# Side-chain replacements in a minibinder against UPF0235 protein EF813_06595

The target was UPF0235 protein EF813_06595 from Methanosarcinales, possibly a single domain of it: MTMSYENAIKSTGEDTIIDLDVTPGSKSTEVPSGYDEWRNRIRARLSAKAVGGKANKQLIKELSGIFGINQSLVRLSGETSTKKSVKLIGVAREDVIYALRPFLGADVADDCTK

The starting design was a 67-residue minibinder: QEYETLAEYKRRHRAVMGRIFLRAWRSFLENLREARSPEERAEIEADYRYHYRRDMRTYLRVMALRQ

Predicted structure:
């Protein structure tokens, strides 16, 4: 059985791509912050504003920490918009799915994010 | 269809987080070896602690789940 947020997570070789909907300039940072089922994008809220690449730098830092990889292994595209994709070099799709499940899994998220 | 049991979920999550914790620790040590100033070292330590705390808190909540 496939969780809906898994549809935003794609394997490419030994790497993983995540489709994101990024909201910069938020009151607090929350990565991940939800899932857009209609657009199949994982939401991320960033406190950094969308100025001078600051939001992108914060997103890279948050993702690198979540998956335990160097920031250089987090590659963004679509950096000038809220619709972004990130490539996590050397991170298996299963690792991404299970690392995010406490936040996004319908069966467990309420109990794990309190 | 076949449903994942809570025990299976915990086992898979533990395996994934074990890999993440190990990678984060190795990256942390390598970054410390490459640090060129006390300020850079402090930033590396703060980043590691921030992510470790968040990951461990979430991991412990997963392990405490009951059905």
């Amino acid at each position: 059985m496939t969780m809906s947020y898994e549809n935003a997570i794609k394997s490419t070789g030994e790497d993983t791509i995540i489709d994101l909907d990024v909201t910069p300039g938020s009151k607090s940072t929350e990565v991940p912050s939800g899932y857009d089922e209609w657009r199949n994008r994982i939401r991320a809220r960033l406190s950094a504003k969308a100025v001078g690449g600051k939001a992108n730098k914060q997103l890279i830092k948050e993702l690198s920490g979540i998956f335990g990889i160097n920031q250089s292994l987090v590659r963004l595209s679509g950096e000038t918009s809220t619709k972004k994709s990130v490539k996590l070099i050397g991170v298996a799709r299963e690792d991404v799915i299970y690392a995010l499940r406490p936040f996004l899994g319908a069966d467990v998220a309420d109990d794990c994010t309190k | 269809q076949e449903y994942e049991t809570l025990a299976e979920y915990k086992r898979r999550h533990r395996a994934v987080m074990g890999r993440i914790f190990l990678r984060a620790w190795r990256s942390f040590l390598e970054n410390l070896r490459e640090a060129r100033s006390p300020e850079e070292r402090a930033e590396i330590e703060a980043d590691y602690r921030y992510h470790y705390r968040r990951d461990m808190r979430t991991y412990l909540r997963v392990m405490a789940l009951r059905q």

The site was largely helical. One stretch of the target offered charged K61 and E62, followed by G65, I66, F67 and a loop from G68 to N70. Another offered D95, Y98, R101, P102 and F103, with the tail from V108 to K114 nearby. The binder laid two helices across this surface.

All structures here were computed, so every effect on binding is a prediction rather than a measurement. Replacements always refer to the binder, and each mutant was compared with the template, meaning the best design up to that point.

## S27P + D47N

This pair produced a large predicted loss. In the template, D47 on helix 2 formed a salt bridge with target K61, while S27 on helix 1 only grazed target N70. The mutant could not be placed reliably on the target. Asparagine lacks the charge for that bridge and proline tends to disrupt helices, so either replacement could have been responsible.

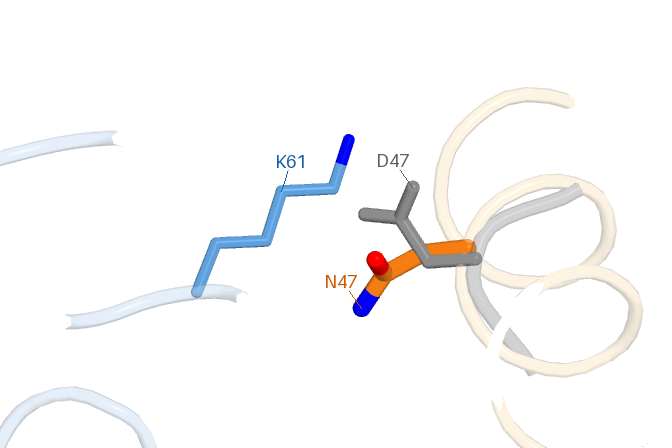
D47N beside target K61, overlaid on the template's pose, with the old side chain gray, the new one orange and target residues blue, as in all close-ups. These views use one predicted model apiece and draw its polar contacts as dashes; the text follows the consensus of the predictions, so the two can differ.

## R54P

A large predicted loss followed R54P. The arginine, on helix 2, had paired with target E62 and rested against target I66, using both its charged tip and its long aliphatic stem. No dependable binding mode emerged with proline, which probably both removed those interactions and distorted the helix.

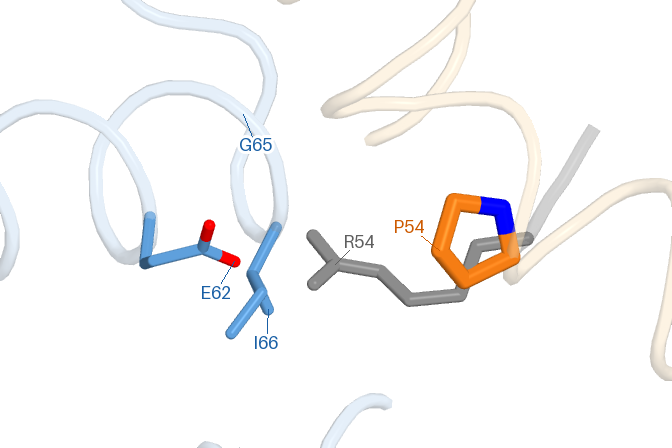
R54P overlaid on the template's pose, with target E62, G65 and I66.

## A24Y

The predicted loss from A24Y was large. Alanine on helix 1 had only brushed target G68, whereas tyrosine lay against both G65 and G68. Elsewhere, binder Y3 lost contact with target M1. Glycines let a partner helix approach closely, so the ring may have been too bulky here despite its added contact.

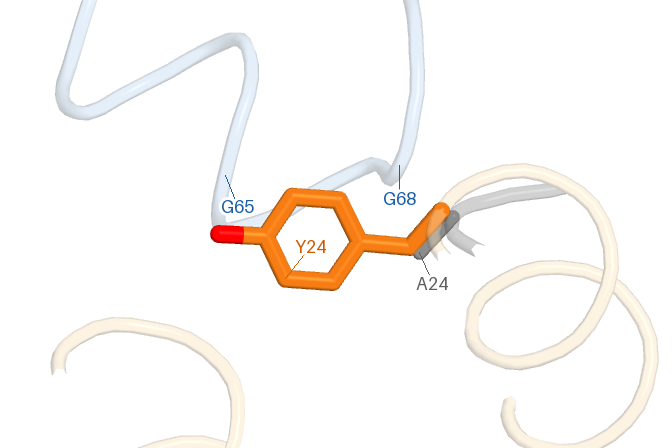
A24Y with target G65 and G68.

## E2Q

E2Q left predicted binding essentially unchanged, and the template was kept. E2, in the N-terminal loop, had hardly reached target M1, and glutamine made no lasting contact. The salt bridge between binder R23 and target D95 also disappeared, with no evident cost. Position 2 appeared to be peripheral.

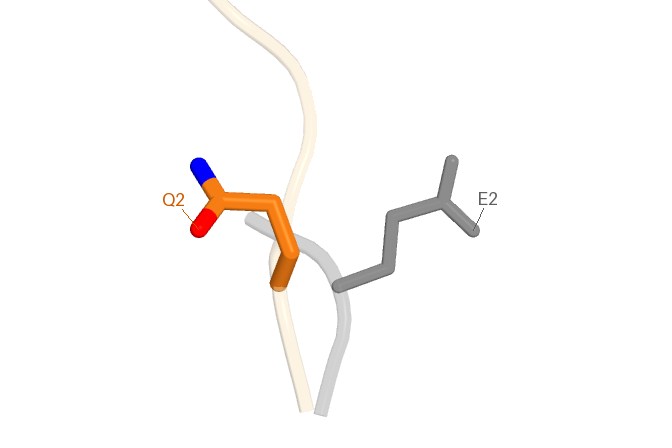
E2Q, with no target residue near enough to be drawn.

## Y9V + L65M

Together these gave a large predicted loss. Y9 on helix 1 had nestled against target Y98, R101 and V108, and L65 in the C-terminal loop against target V108, D111 and C112. The mutant's placement was uncertain. Valine has far less reach than tyrosine and methionine is more flexible than leucine, but their effects could not be separated.

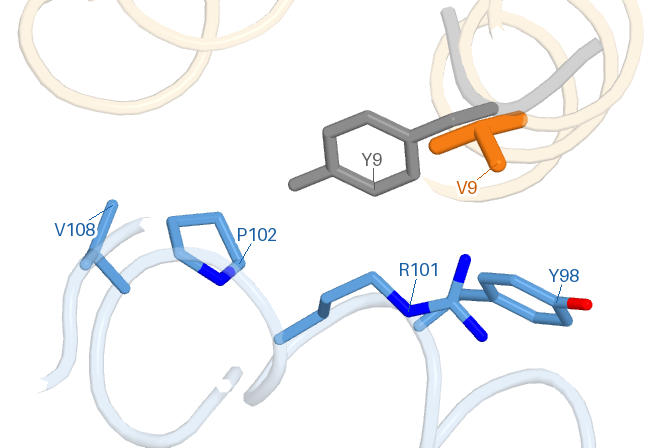
Y9V with target Y98, R101, P102 and V108.

## H51A + R61A

The double alanine mutant brought a predicted gain and became the template. On helix 2, H51 had hydrogen-bonded to the backbone of target K61 and touched target G65, and A51 kept only the G65 contact. Binder R61 had lain along target C112 and K114, hydrogen-bonding to their backbones, while A61 made no persistent contact. Binder Y3 also left target M1.

Lost contacts do not explain a gain. Alanine favors helices and may have allowed a closer fit, but neither replacement was tested alone.

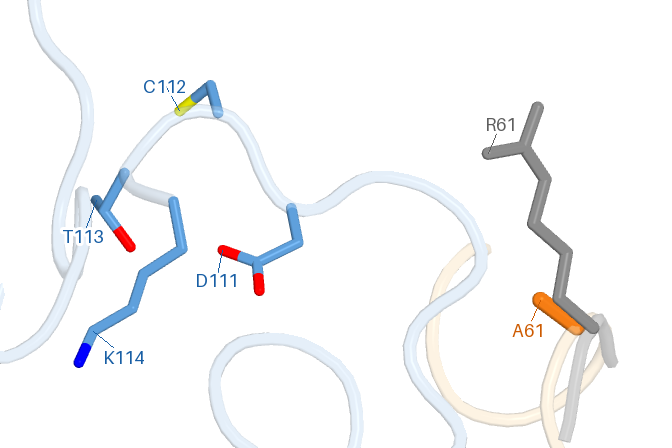
R61A with target D111, C112, T113 and K114.

## R12E + E43Y

Against the new template, this combination showed a large predicted loss. R12 on helix 1 had leaned on target Y98 and hydrogen-bonded to it, and E43 on helix 2 had formed a salt bridge with target K61. The mutant found no reliable pose. It reversed one charge and removed another, and either change might have unsettled the interface.

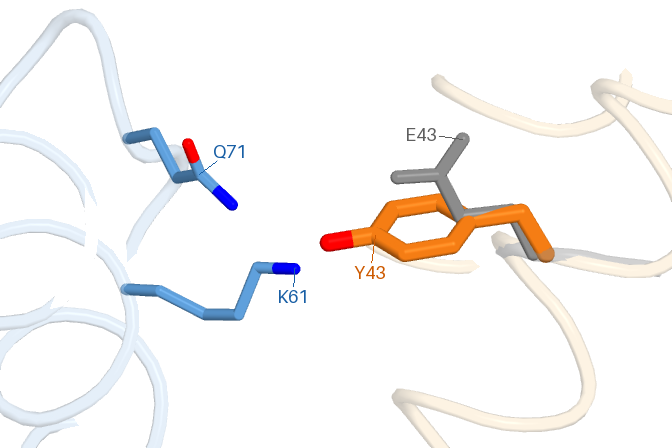
E43Y overlaid on the template's pose, with target K61 and Q71.

## Y9F

Y9F caused a large predicted loss. In this template, Y9 sat against target Y98 and R101, but with phenylalanine the complex was no longer well defined. Only a hydroxyl was removed, and no hydrogen bond from it to the target had been seen, so the contacts did not account for the size of the effect.

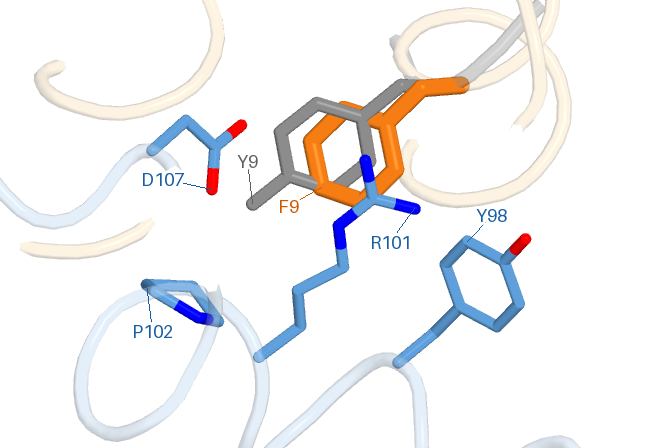
Y9F overlaid on the template's pose, with target Y98, R101, P102 and D107.

## Y9E

Glutamate at position 9 also meant a large predicted loss. It could in principle have paired with target R101, but no convincing arrangement appeared. A short, charged side chain was presumably a poor substitute for the broad face that tyrosine presented to target Y98 and R101.

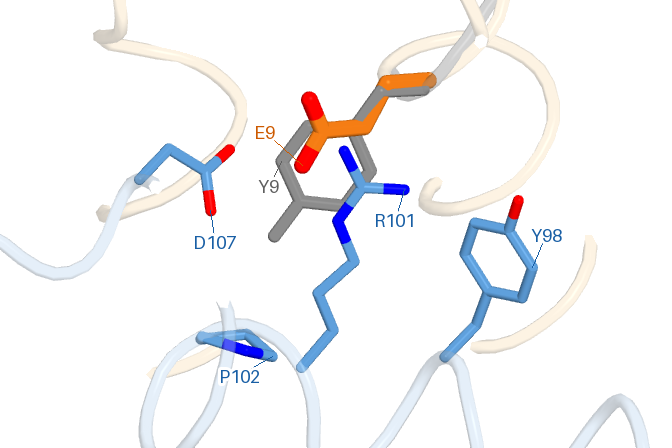
Y9E overlaid on the template's pose, with target Y98, R101, P102 and D107.

## Y9W

Y9W gave a predicted loss, though a milder one than Y9F or Y9E. Tryptophan kept the contact with target R101 and reached V108, but gave up Y98. Binder L65 picked up contacts with target D111 and C112. A large ring bearing a polar group may have been the nearest substitute for tyrosine, without quite matching its fit against target Y98.

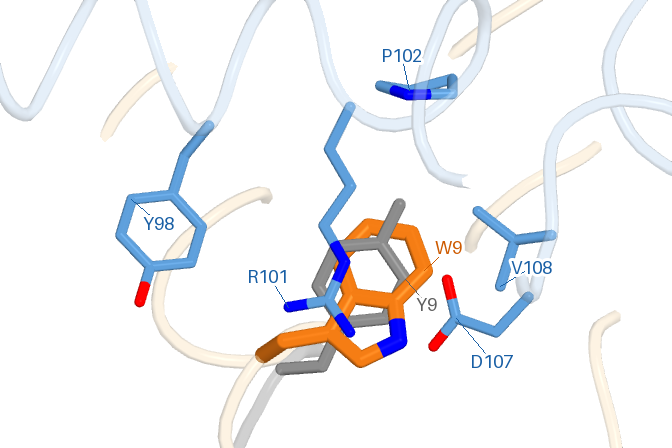
Y9W with target Y98, R101, P102, D107 and V108.

## S27K

The result for S27K was a large predicted loss. Serine had only skimmed target I69 and N70, yet the lysine mutant could not be positioned with confidence. Such light contacts explained little, although a long, charged side chain may have been hard to accommodate beside that loop.

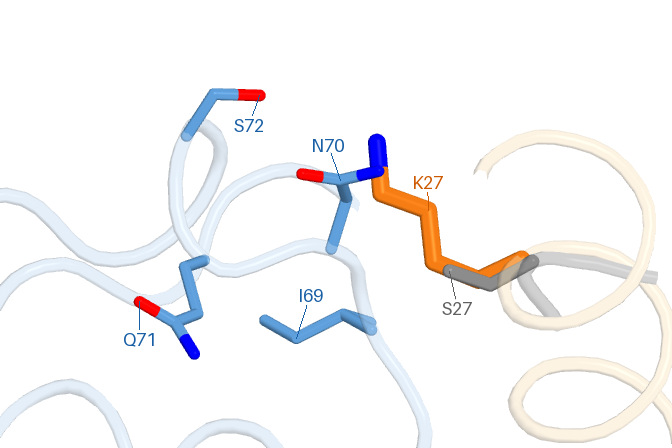
S27K overlaid on the template's pose, with target I69, N70, Q71 and S72.

## Y9V + D47M

This mutant registered a large predicted loss. Y9 had lain against target Y98 and R101, and D47 had both touched target K61 and paired with its charge. The new pose was indeterminate. Valine removed the ring and methionine removed the charge, so the loss could not be assigned to either one.

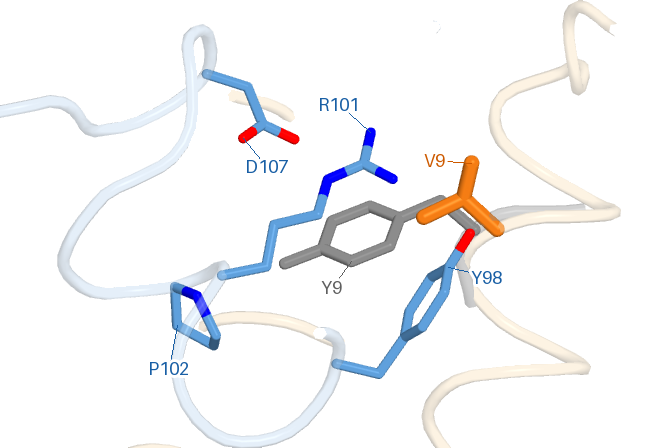
Y9V overlaid on the template's pose, with target Y98, R101, P102 and D107.

## E4Q

A large predicted loss came from E4Q alone. Although it sat in the N-terminal loop, E4 had packed against target Y98, hydrogen-bonded to it and formed a salt bridge with target R101. Glutamine yielded no trustworthy pose. It has nearly the same shape and can still hydrogen-bond, which suggested that the negative charge mattered.

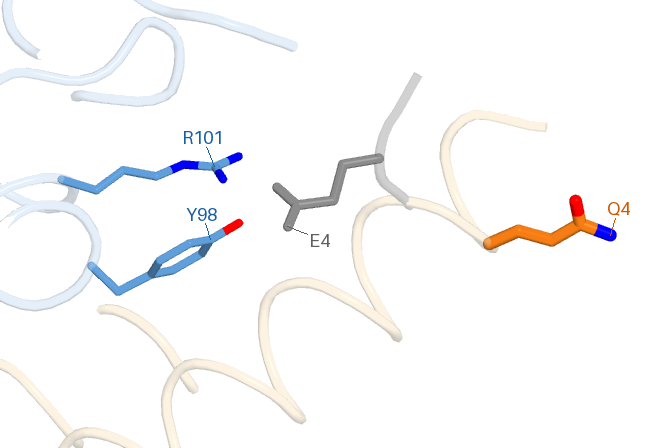
E4Q overlaid on the template's pose, with target Y98 and R101.

## R23L

R23L led to a large predicted loss. From helix 1, the arginine had hydrogen-bonded to the backbone of target F67, rested on I69 and paired with D95. The leucine mutant had no settled placement. Leucine could supply nonpolar surface but neither polar interaction. Since the D95 bridge had vanished without evident cost in E2Q, the backbone bond or arginine's reach may have counted for more.

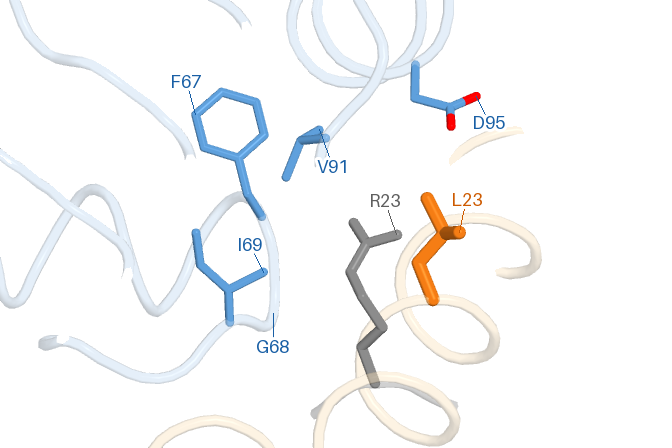
R23L with target F67, G68, I69, V91 and D95.

## I20F

Despite keeping the position hydrophobic, I20F incurred a large predicted loss. I20 on helix 1 had been seated against target F67, and phenylalanine left the binding mode unresolved. The likely difficulty was shape, with a rigid ring needing more room than the branched isoleucine.

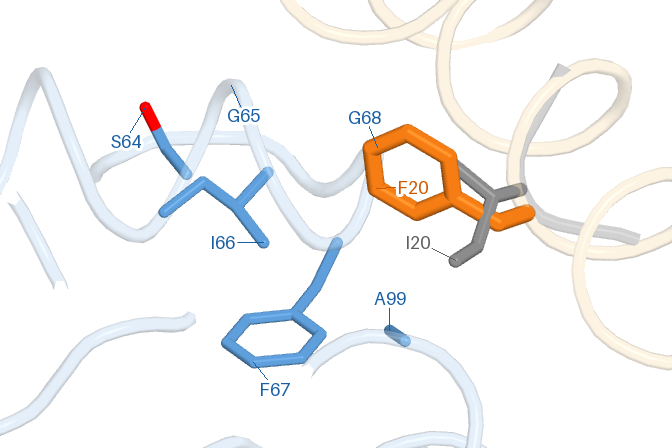
I20F overlaid on the template's pose, with target S64, G65, I66, F67, G68 and A99.

## Y9E + V62F

These two replacements amounted to a large predicted loss. Y9 had contacted target Y98 and R101, and V62 on helix 2 had contacted target P102. No credible pose was found for the mutant. Y9E had already done as much by itself, so this revealed little about phenylalanine at position 62.

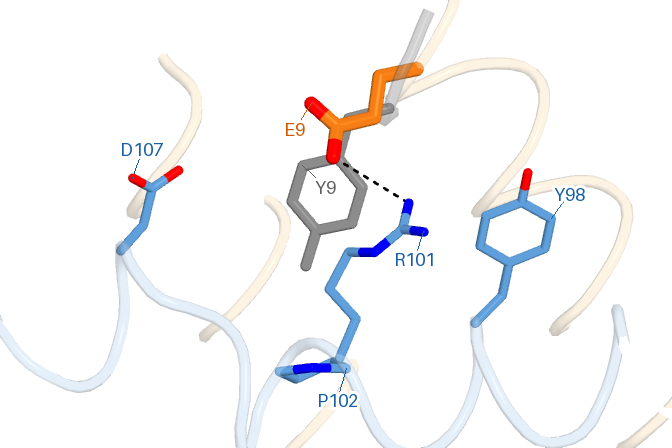
Y9E with target Y98, R101, P102 and D107.

## D55N

D55N delivered a predicted gain and was carried forward into the template. Aspartate on helix 2 had made only glancing contact with target G65 and I66, whereas asparagine hydrogen-bonded to the backbone of G65. An amide can donate a hydrogen bond to a backbone carbonyl, which a charged carboxylate cannot. The swap probably also avoided holding a negative charge against an uncharged patch.

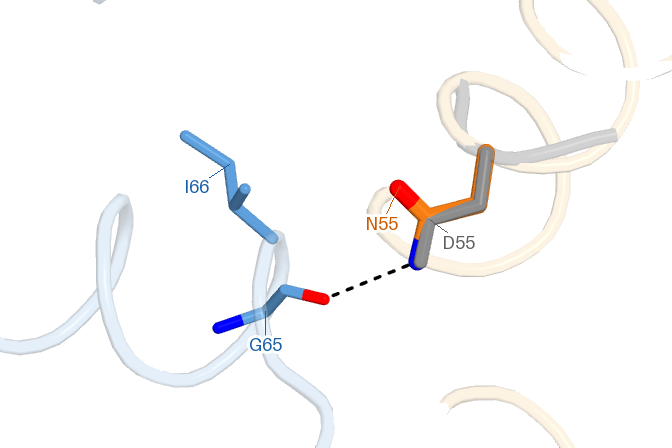
D55N with target G65 and I66.

## R57Q

With R57Q there was no appreciable predicted change, so the template kept its arginine. R57 on helix 2 had hydrogen-bonded to the backbone of target K114, and glutamine made no stable contact. That bond, at the very end of the target chain, apparently contributed little.

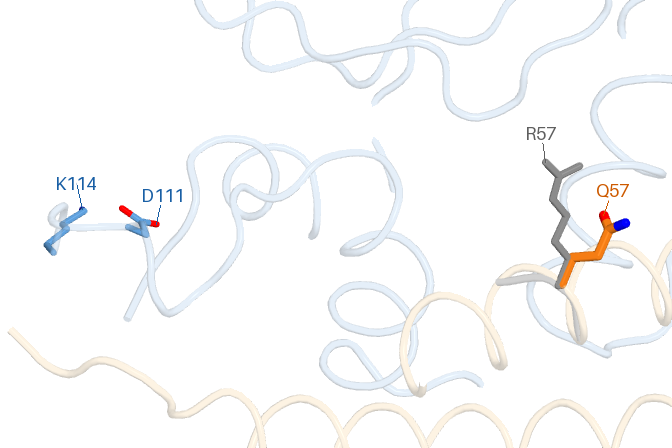
R57Q with target D111 and K114.

## The resulting design

The best design carried H51A + R61A + D55N: QEYETLAEYKRRHRAVMGRIFLRAWRSFLENLREARSPEERAEIEADYRYAYRRNMRTYLAVMALRQ

It showed a large predicted gain over the start, with a confidently modelled interface. In that model, binder A24 formed a backbone-to-backbone hydrogen bond with target G68, binder R54 also reached the backbone of target V31, and binder A61 rested on target C112.

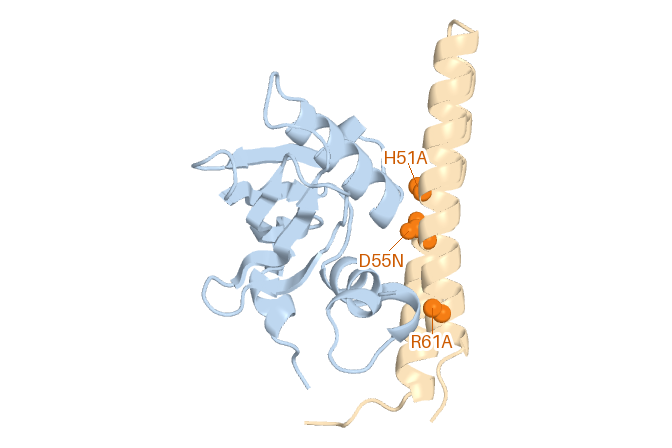
The whole final complex, with the target pale blue, the binder pale orange and the side chains that differ from the start shown as orange spheres.

## What this target wants from a binder

Around target Y98 and R101, the predictions favored a negative charge at binder position 4 and tyrosine at position 9, where even other aromatics lost ground. Binder R12, H13 and V16 completed that patch in the model, though none was tested alone.

Along target G65 to N70, they favored a close fit: branched isoleucine at binder position 20, small residues at 24 and 27, and a neutral amide at 55 to bond with the target backbone. Arginine was preferred at binder position 23, spanning target F67 and D95, and at 54, opposite target E62, although the latter was compared only with proline. Acidic residues at binder positions 43 and 47 complemented target K61, but the evidence came only from double mutants.

Alanines at binder positions 51 and 61 were favored as a pair, while positions 2 and 57 tolerated glutamine. The predictions argued against added bulk at 20, 24 or 27, proline within the helices, and removing the charged side chains at 4 or 23.